Designing a nanobody against radial spoke head 14 homolog

The surface this nanobody covers lies on radial spoke head 14 homolog, from Boreoeutheria. It is a patch of helices and connecting loops, rich in charged side chains, with a phenylalanine in one loop.

Target sequence: MVVGGGGRPPVCPGGQRLELLGPTVTSRFPPQLVSRGFRPLLGSGGALGIVNSGLIPSLVWKLQREEEEIQALLLDTLAACLMEDATEALASRVVPFLKEKLLSTSSNIRSKAAHTLIAVSIPLEGKIQVWQHDVIPILVHLLKDKEEEVQANAAGALMNATVTTEGKYAALDVEATGPLLQLLGASLSKARLNAIKALTMLAEAPEGRKLLQSHVATFRVLEEDFSPAVQRAAQVALKVIEWKP

Starting nanobody: QVQLQQSGGGLVQAGGSLRLSCAASGRGFSLYKSGWFRQAPGKEREFVGGISANGGVTTYADSVRGRFTISRDDAKATVYLQMNSLKPEDTAVYYCATRLSDYYDDDEDESAIWGQGTQVTVSS

Here is the predicted structure of the unmutated complex.
């Protein structure tokens, strides 16, 4: 165990300052995080600093023990850090803890939990754990959430989780194609994009491809989407859906 | 280099109609696809609808489908948004945007040309 020495680094520019949150809030975080800030706007250098300081297991542990305001801050911090390296979080039960946060009555917490699962599910071990802990049915349910941000982030996590065969069939088993197709009309371009990419992963499985072949016209409309990313994703989706062995 | 000038906003009662215009200056408007976006205070800018460069394909966000219609007039280099059956939740600043139809960069903000914005307010 290493005990860090004291210093008081400046508060990160452009974001929420910890001293403005008051001592009641700041006392609930590891001192090393408080002195560094845990703002989501730190960029990759700051996020790697947090990862390399060994703080991630502490942040995951606190996610289950802190009140909602603190949970939101923890989720933002974890999302940024786990984009850089999710290894310690995956070893610290982050997936089952995020699964619980997907069921929160707060749409803000549901959205941030799904967003953090996007980062967690980038590496193969994350994809495996998402499948093993039965997170995929909950993510499919969240595709119909009241809040579009929750819908977009759930689709993003599914996009990553359905890269594996197990993930594809878990999503197909709970009929993910219907809600994903509905998201193709969403107002947020990230929702449309993530939904297309998730549908493309499902179309790699023969059963998914068969379901989507009757929806080719929808993807052809999206080839003219204003978003270039959505346009390109639709082109890729059509190649996969229309693939003939 | 295309520049966009918007017009047609204002205050309207719920259930009413309004038409927004977005006039492009510069050459090559027929090579551009166009879209309408809106942003309410405190919310992320959201897509409303789009129209392809040749006008053959229109798309709409589900929240406005059936109520809003996009059209373009290449002779006037203008894109229109006809808004019918307006609701108070349609209140927002509306932006037109245009982009070359064959653009493939992921940075949407860098590649799009934006109009100045037009306030639409729908009273209950």
């Amino acid at each position: 165990m290493v005990v860090g020495g004291g210093g008081r680094p400046p508060v990160c520019p452009g974001g929420q300052r910890l001293e403005l949150l008051g001592p009641t809030v700041t006392s609930r975080f590891p001192p090393q995080l408080v002195s560094r800030g845990f703002r989501p706007l730190l960029g990759s250098g700051g996020a790697l600093g947090i990862v390399n300081s060994g703080l991630i297991p502490s942040l995951v542990w606190k996610l289950q023990r802190e009140e909602e305001e603190i949970q939101a801050l923890l989720l933002d911090t974890l999302a940024a850090c786990l984009m850089e390296d999710a290894t310690e979080a995956l070893a610290s039960r982050v997936v089952p803890f995020l699964k619980e946060k997907l069921l929160s009555t707060s749409s803000n917490i549901r959205s941030k939990a799904a967003h953090t699962l996007i980062a967690v599910s980038i590496p193969l071990e994350g994809k495996i754990q998402v499948w093993q802990h039965d997170v995929i049915p909950i993510l499919v349910h969240l595709l119909k959430d009241k809040e579009e941000e929750v819908q977009a982030n759930a689709a993003g996590a599914l996009m990553n989780a359905t890269v594996t065969t197990e993930g594809k069939y878990a999503a197909l088993d709970v009929e993910a194609t219907g809600p994903l197709l509905q998201l193709l009309g969403a107002s947020l371009s990230k929702a449309r994009l993530n939904a297309i990419k998730a549908l493309t992963m499902l179309a790699e499985a023969p059963e998914g491809r068969k379901l989507l072949q009757s929806h080719v016209a929808t993807f052809r409309v999206l080839e003219e989407d204003f978003s270039p990313a959505v346009q390109r994703a639709a082109q890729v989706a059509l190649k996969v859906i229309e693939w003939k062995p | 280099q295309v520049q966009l000038q918007q017009s047609g906003g204002g205050l309207v009662q719920a259930g009413g109609s309004l038409r927004l215009s977005c006039a492009a200056s510069g050459r090559g408007f027929s090579l551009y696809k166009s879209g309408w976006f809106r942003q309410a205070p405190g919310k992320e800018r959201e897509f409303v609808g789009g129209i392809s460069a040749n006008g053959g394909v229109t798309t709409y966000a589900d929240s406005v489908r059936g109520r809003f219609t996009i059209s373009r007039d290449d002779a006037k280099a203008t894109v229109y948004l006809q808004m019918n059956s307006l609701k108070p939740e349609d209140t927002a600043v509306y932006y037109c945007a245009t982009r070359l139809s064959d653009y493939y960069d992921d940075d949407e903000d860098e590649s799009a040309i934006w109009g100045q914005g037009t306030q639409v307010t729908v009273s209950s």

Numbering runs sequentially along each chain, without an antibody scheme, and all mutations are in the nanobody. Every structure and outcome here is computed, and none has been checked by experiment.

At the start, which is our first working design, the nanobody's Lys33, Phe37, Ala97, Arg99 and Ala112 surround the target's Phe226. Its framework meets the target's Gly185 and Ser187, CDR2 lies against Val221 and Glu224, and CDR3 reaches Pro228 and Arg232.

Trial 1 is S52Y/Y104W/D105I. Ser52 in CDR2 rests on the target's Glu224. In CDR3, the Tyr104 backbone hydrogen-bonds to Arg232, and Asp105 grazes Pro228 and Arg232. True or false: predicted binding stays about the same?

Result: False; predicted binding is far worse. The model cannot place the nanobody reliably. Added bulk may crowd the interface, but no single mutation can be blamed.

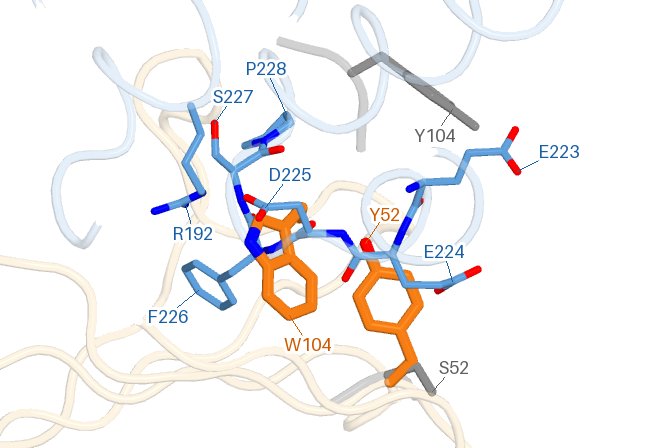
Y104W and S52Y overlaid on the earlier pose near the target's Glu224, Phe226 and Pro228, with old side chains gray, new ones orange and target residues blue. In every panel, a dashed line is a polar contact in that particular model; only those that persist from model to model count as bonds in the text.

Trial 2 is S34T/Y104I/E108D. Ser34 in CDR1 brushes the target's Phe226, Tyr104 has its backbone bond to Arg232, and Glu108 in CDR3 has no lasting contact. Is the effect on predicted affinity enhancing, neutral or detrimental?

Result: Strongly detrimental. No dependable pose emerges, so contacts cannot tell us why.

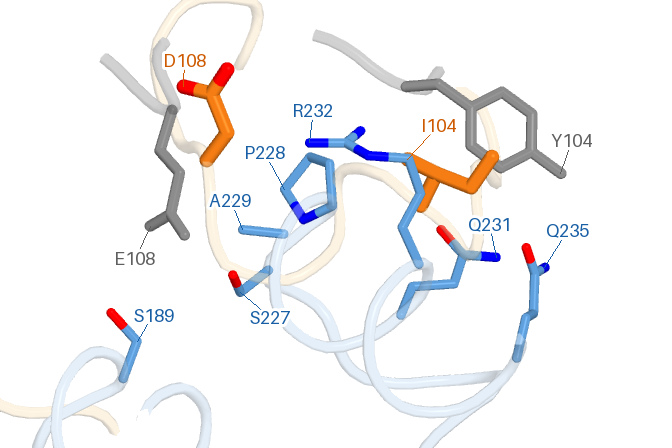
Y104I and E108D overlaid on the earlier pose near the target's Ser227, Pro228 and Arg232.

Trial 3 is D105V alone. Asp105 only skims the target's Pro228 and Arg232. Does the mutation raise, lower or preserve predicted binding?

Result: It lowers it sharply, leaving the placement uncertain. Such light contacts explain little; perhaps the aspartate helps shape this version of CDR3.

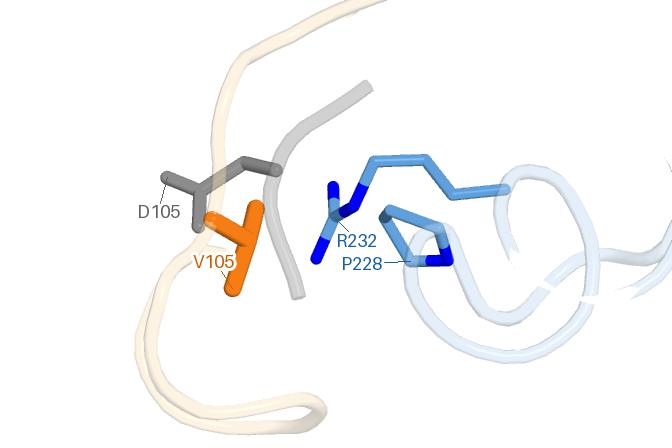
D105V beside the target's Pro228 and Arg232.

Trial 4 is Y103T. Tyr103 in CDR3 just reaches the target's Gln231. What consequence should we expect for binding?

Result: Predicted binding becomes weaker. Thr103 settles against the target's Pro228, but in CDR2, Ser52 loses Glu224 and Val57 loses Val221. A small shift of the nanobody may cost more than the new contact brings.

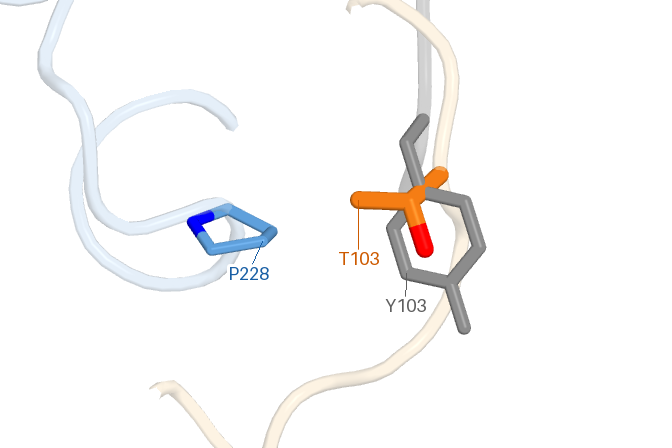
Y103T beside the target's Pro228.

Trial 5 is T59P/Y104F/E108K. Thr59 in CDR2 grazes the target's Val221, Tyr104 bonds to Arg232 through its backbone, and Glu108 has no steady partner. True or false: the variant and the working design are predicted to bind about equally?

Result: False; the variant is predicted to be far worse, with no trustworthy pose. Proline could distort the backbone and lysine reverses a charge, but we cannot separate the effects.

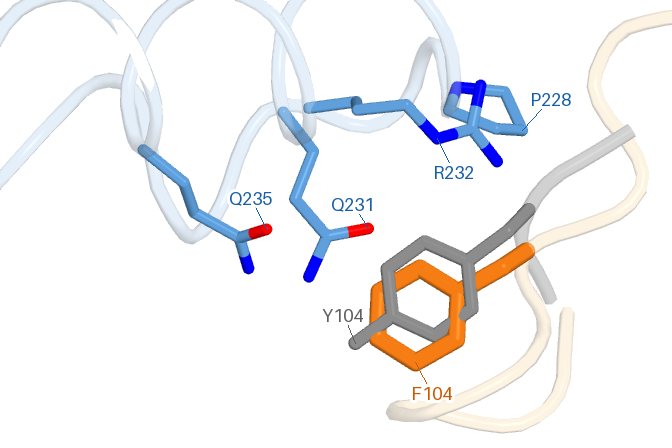
Y104F near the target's Pro228, Gln231 and Arg232.

Trial 6 is S101A/Y103T/Y104E, all in CDR3. Ser101 has no steady contact, Tyr103 brushes the target's Gln231, and Tyr104 makes the backbone bond to Arg232. Would you classify the predicted effect as enhancing, neutral or detrimental?

Result: Enhancing, and this becomes the working design. Thr103 lies against Pro228 and takes over the backbone bond to Arg232. Ala101 grazes Gln231, and Glu104 grazes Arg232, whose positive charge may suit it. Since Y103T alone did worse, the gain appears to need at least one of its companions.

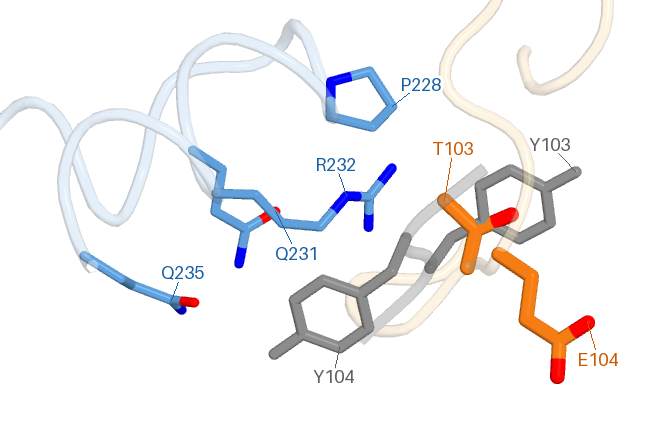
Y103T and Y104E near the target's Pro228, Gln231 and Arg232.

Trial 7 is T59F/E104D/S111L. Thr59 now rests on the target's Val221, Glu104 brushes Arg232, and Ser111 in CDR3 skims Pro228. Is predicted binding raised, lowered or preserved?

Result: Greatly lowered. Phe59 keeps the Val221 contact and the Asp104 backbone bonds to Arg232, but Leu111 finds no partner. Arg99 loses its hydrogen bond to the target's Phe226 backbone, which may account for some of the drop.

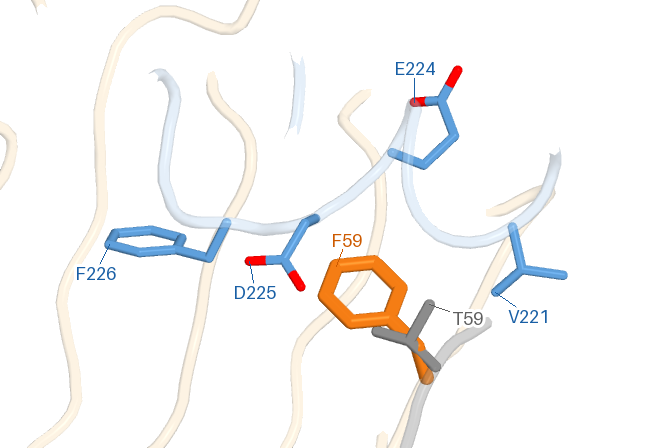
T59F near the target's Val221, Glu224 and Phe226.

Trial 8 is K33I. In the working design, Lys33 in CDR1 forms a salt bridge with the target's Glu224, hydrogen-bonds to Gln231 and the Asp225 backbone, and leans on Phe226. What follows for predicted binding?

Result: It becomes much weaker, and the pose is unresolved. Isoleucine offers a hydrocarbon surface but no charge or side-chain hydrogen bonds, which this acidic loop probably needs.

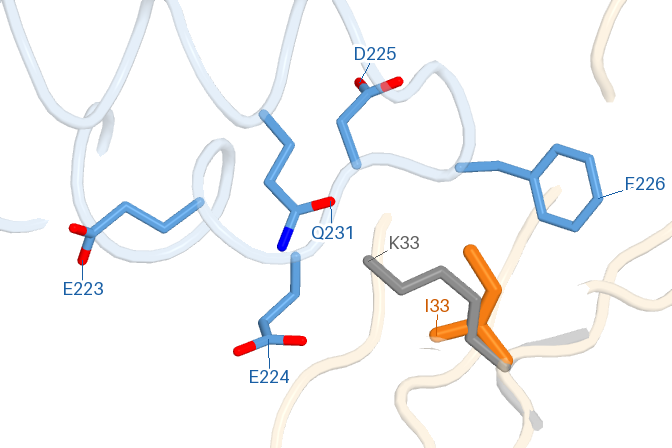
K33I overlaid on the earlier pose near the target's Glu224, Asp225, Phe226 and Gln231.

Trial 9 is D105V, now alongside Ala101, Thr103 and Glu104. Asp105 still only skims the target's Pro228 and Arg232. True or false: predicted binding is about equal to the working design's?

Result: False; the variant is predicted to bind better and becomes the working design. Val105 touches those residues just as lightly, but Lys33 gains a hydrogen bond to the target's Glu224 backbone, and Arg99 gains one to the Asp225 backbone. The effect looks indirect, perhaps through loop shape. Remember trial 3: the same mutation can have opposite effects among different neighbours.

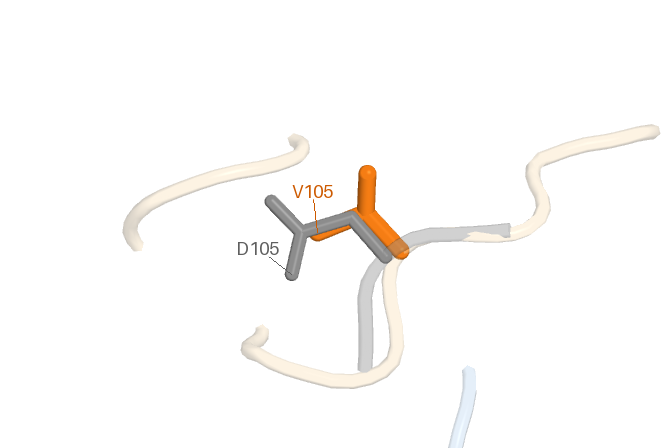
D105V, with no target residue near enough to be drawn.

Trial 10 is E108D. Glu108 now lies against the target's Phe226 and Ser227. Is this enhancing, neutral or detrimental for modelled affinity?

Result: Strongly detrimental. The shorter Asp108 hydrogen-bonds to Ser189 and Ser227 but leaves Phe226. Lys33 trades its salt bridge and backbone bond with Glu224 for a bond to Gln231, and Arg99 releases the Asp225 backbone. The new bonds apparently cannot repay that loosened grip.

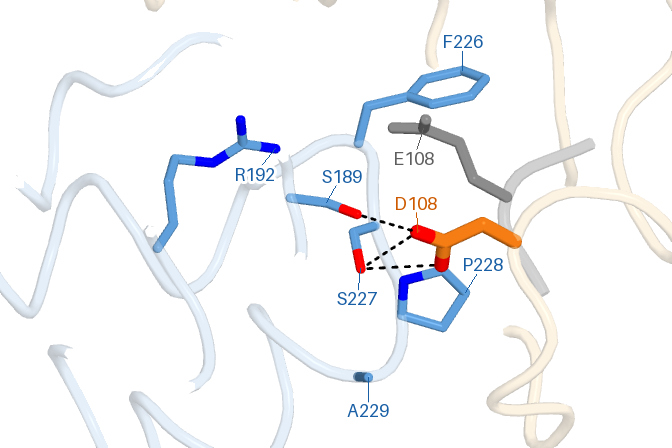
E108D near the target's Ser189, Phe226 and Ser227.

Trial 11 is E104L/D106S/S111P. Glu104 brushes the target's Arg232, Asp106 in CDR3 forms a salt bridge with it and rests on Ala229, and Ser111 skims Pro228. Do these raise, lower or preserve expected binding?

Result: They lower it greatly. Ser106 merely grazes Arg232, while Leu104 and Pro111 have no steady contact. Lys33 loses its bonds to Glu224, and Arg99 its bond to Asp225. Removing acidic groups beside Arg232 plausibly contributes.

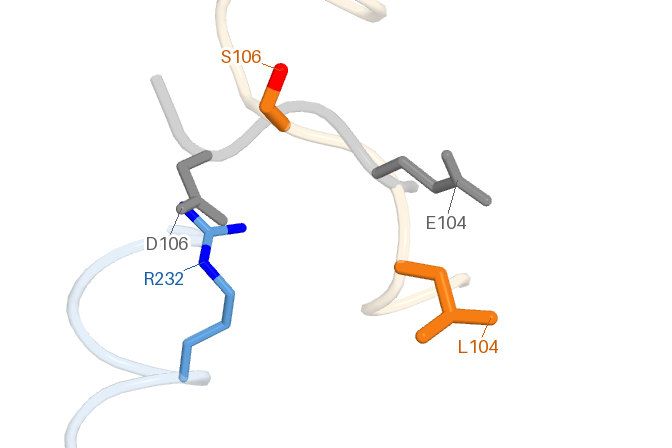
D106S and E104L near the target's Arg232, with the earlier nanobody overlaid on the new pose.

Trial 12 is S34T/R99Y/S111T. Ser34 grazes the target's Phe226 and Ser111 grazes Pro228. Arg99 in CDR3 lies against both, and hydrogen-bonds to Gln231 and the backbones of Asp225 and Phe226. What happens to predicted binding?

Result: It becomes far weaker, with no reliable placement. Tyrosine is unlikely to reproduce arginine's spread of hydrogen bonds, though R99Y is not tested alone.

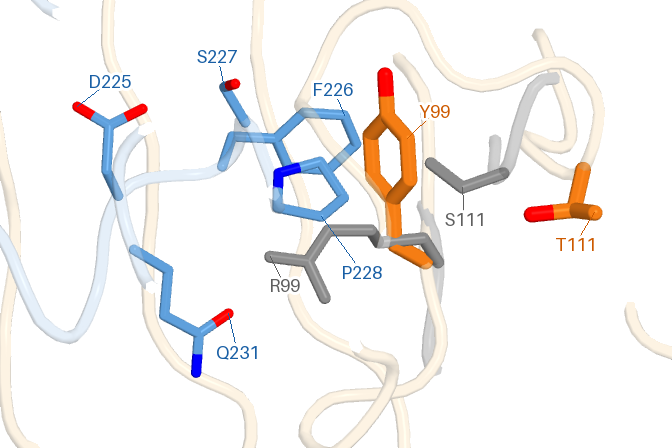
R99Y and S111T overlaid on the earlier pose near the target's Asp225, Phe226 and Pro228.

Trial 13 is S34K. Ser34 makes only glancing contact with the target's Phe226. True or false: variant and working design are predicted to bind about equally?

Result: True, and we keep the working design. Lys34 touches Phe226 just as faintly, while the nanobody's Phe47 no longer presses against Ser187. The longer side chain seems to be accommodated without adding anything.

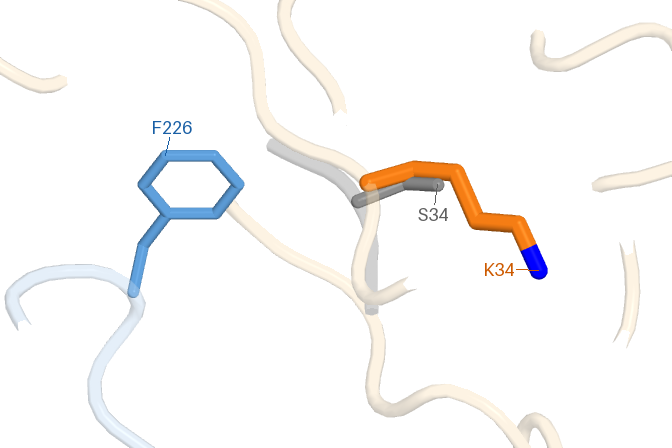
S34K beside the target's Phe226.

Trial 14 is T98I/A101F/E104D, all in CDR3. Thr98 brushes the target's Phe226, Ala101 brushes Gln231, and Glu104 brushes Arg232. Is the computed effect on affinity enhancing, neutral or detrimental?

Result: Strongly detrimental, and the nanobody adopts a different pose. Phe101 nestles among the target's Lys197, Thr200, Met201, Ala233 and Val236, Asp104 forms a salt bridge with Arg232, and Ile98 has no steady contact. Attractive local contacts may come at the expense of the original fit.

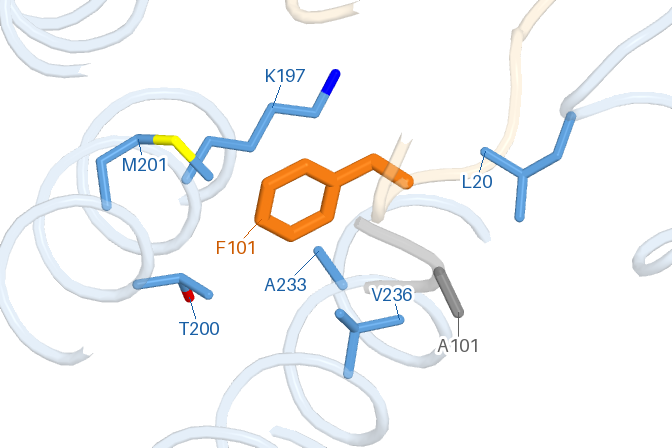
A101F near the target's Lys197, Met201 and Val236, with the earlier nanobody overlaid on the new pose.

Trial 15 is S34G/D106F/E108K. Ser34 grazes the target's Phe226, Asp106 meets Ala229 and pairs with Arg232, and Glu108 rests on Phe226 and Ser227. Is predicted binding raised, lowered or preserved?

Result: Lowered by a wide margin, with the pose in doubt. Phenylalanine cannot make the salt bridge, although the other mutations may share responsibility.

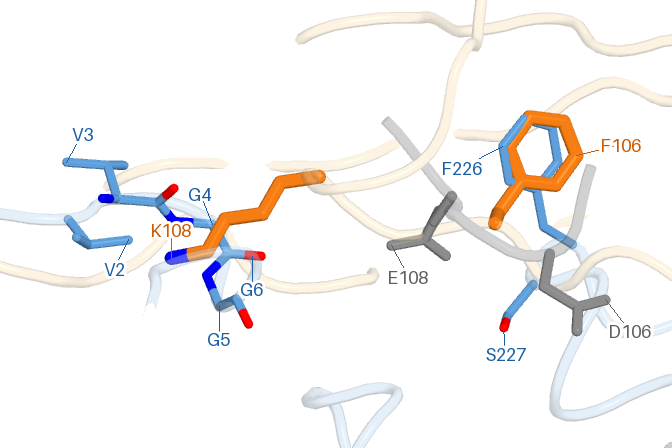
E108K and D106F overlaid on the earlier pose near the target's Phe226, Ser227 and N-terminal residues.

Trial 16 is E104Y, restoring the original residue. Glu104 only lightly touches the target's Arg232. What consequence does this have for modelled binding?

Result: It becomes much weaker. Tyr104 lies against Arg232, yet Lys33 loses its bonds to Glu224 and Arg99 its bond to Asp225. Glutamate evidently suits this version of CDR3 better, perhaps through charge or loop shape.

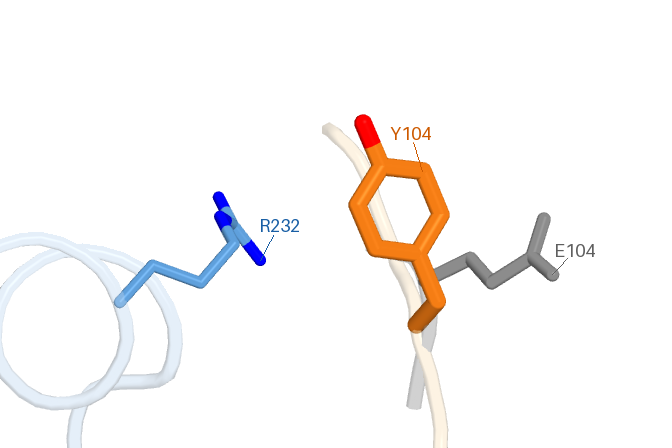
E104Y beside the target's Arg232.

The best design overall comes from trial 9 and carries S101A/Y103T/Y104E/D105V. It is predicted to bind far better than the start, with a confidently modelled interface.

Final nanobody: QVQLQQSGGGLVQAGGSLRLSCAASGRGFSLYKSGWFRQAPGKEREFVGGISANGGVTTYADSVRGRFTISRDDAKATVYLQMNSLKPEDTAVYYCATRLADTEVDDEDESAIWGQGTQVTVSS

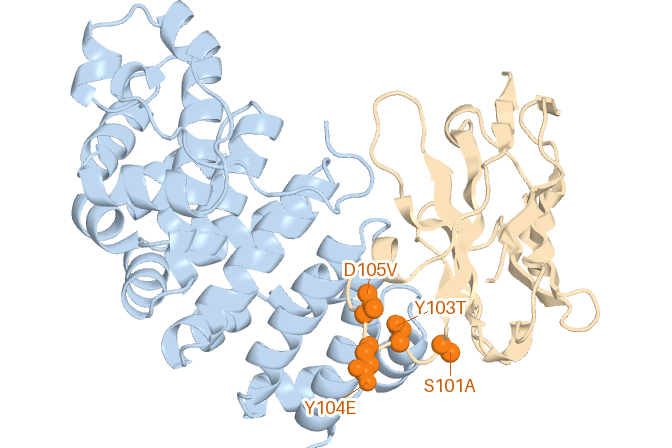
The final complex, with the target pale blue, the nanobody pale orange and side chains that differ from the start as orange spheres.

So what does this target want? The predictions favor long, positively charged hydrogen-bond donors, Lys33 and Arg99, gripping the target's stretch from Glu224 to Phe226. They favor enclosing Phe226 with Phe37, the small Ala97 and Ala112, and a full-length glutamate at 108. Near the target's Pro228 and Arg232, they favor Thr103, acidic residues at 104 and 106, and valine at 105 once the neighbouring mutations are in place. The framework's Glu46, Phe47, Ala61 and Asp62 hold the target's Gly185 and Ser187 region, though no trial varies them.

The predictions argue against a hydrophobic replacement for Lys33, shortening Glu108, or returning tyrosine to 104 in the final loop. Above all, they disfavor gaining a local contact while loosening the hold on the target's Glu224, Asp225 and Phe226.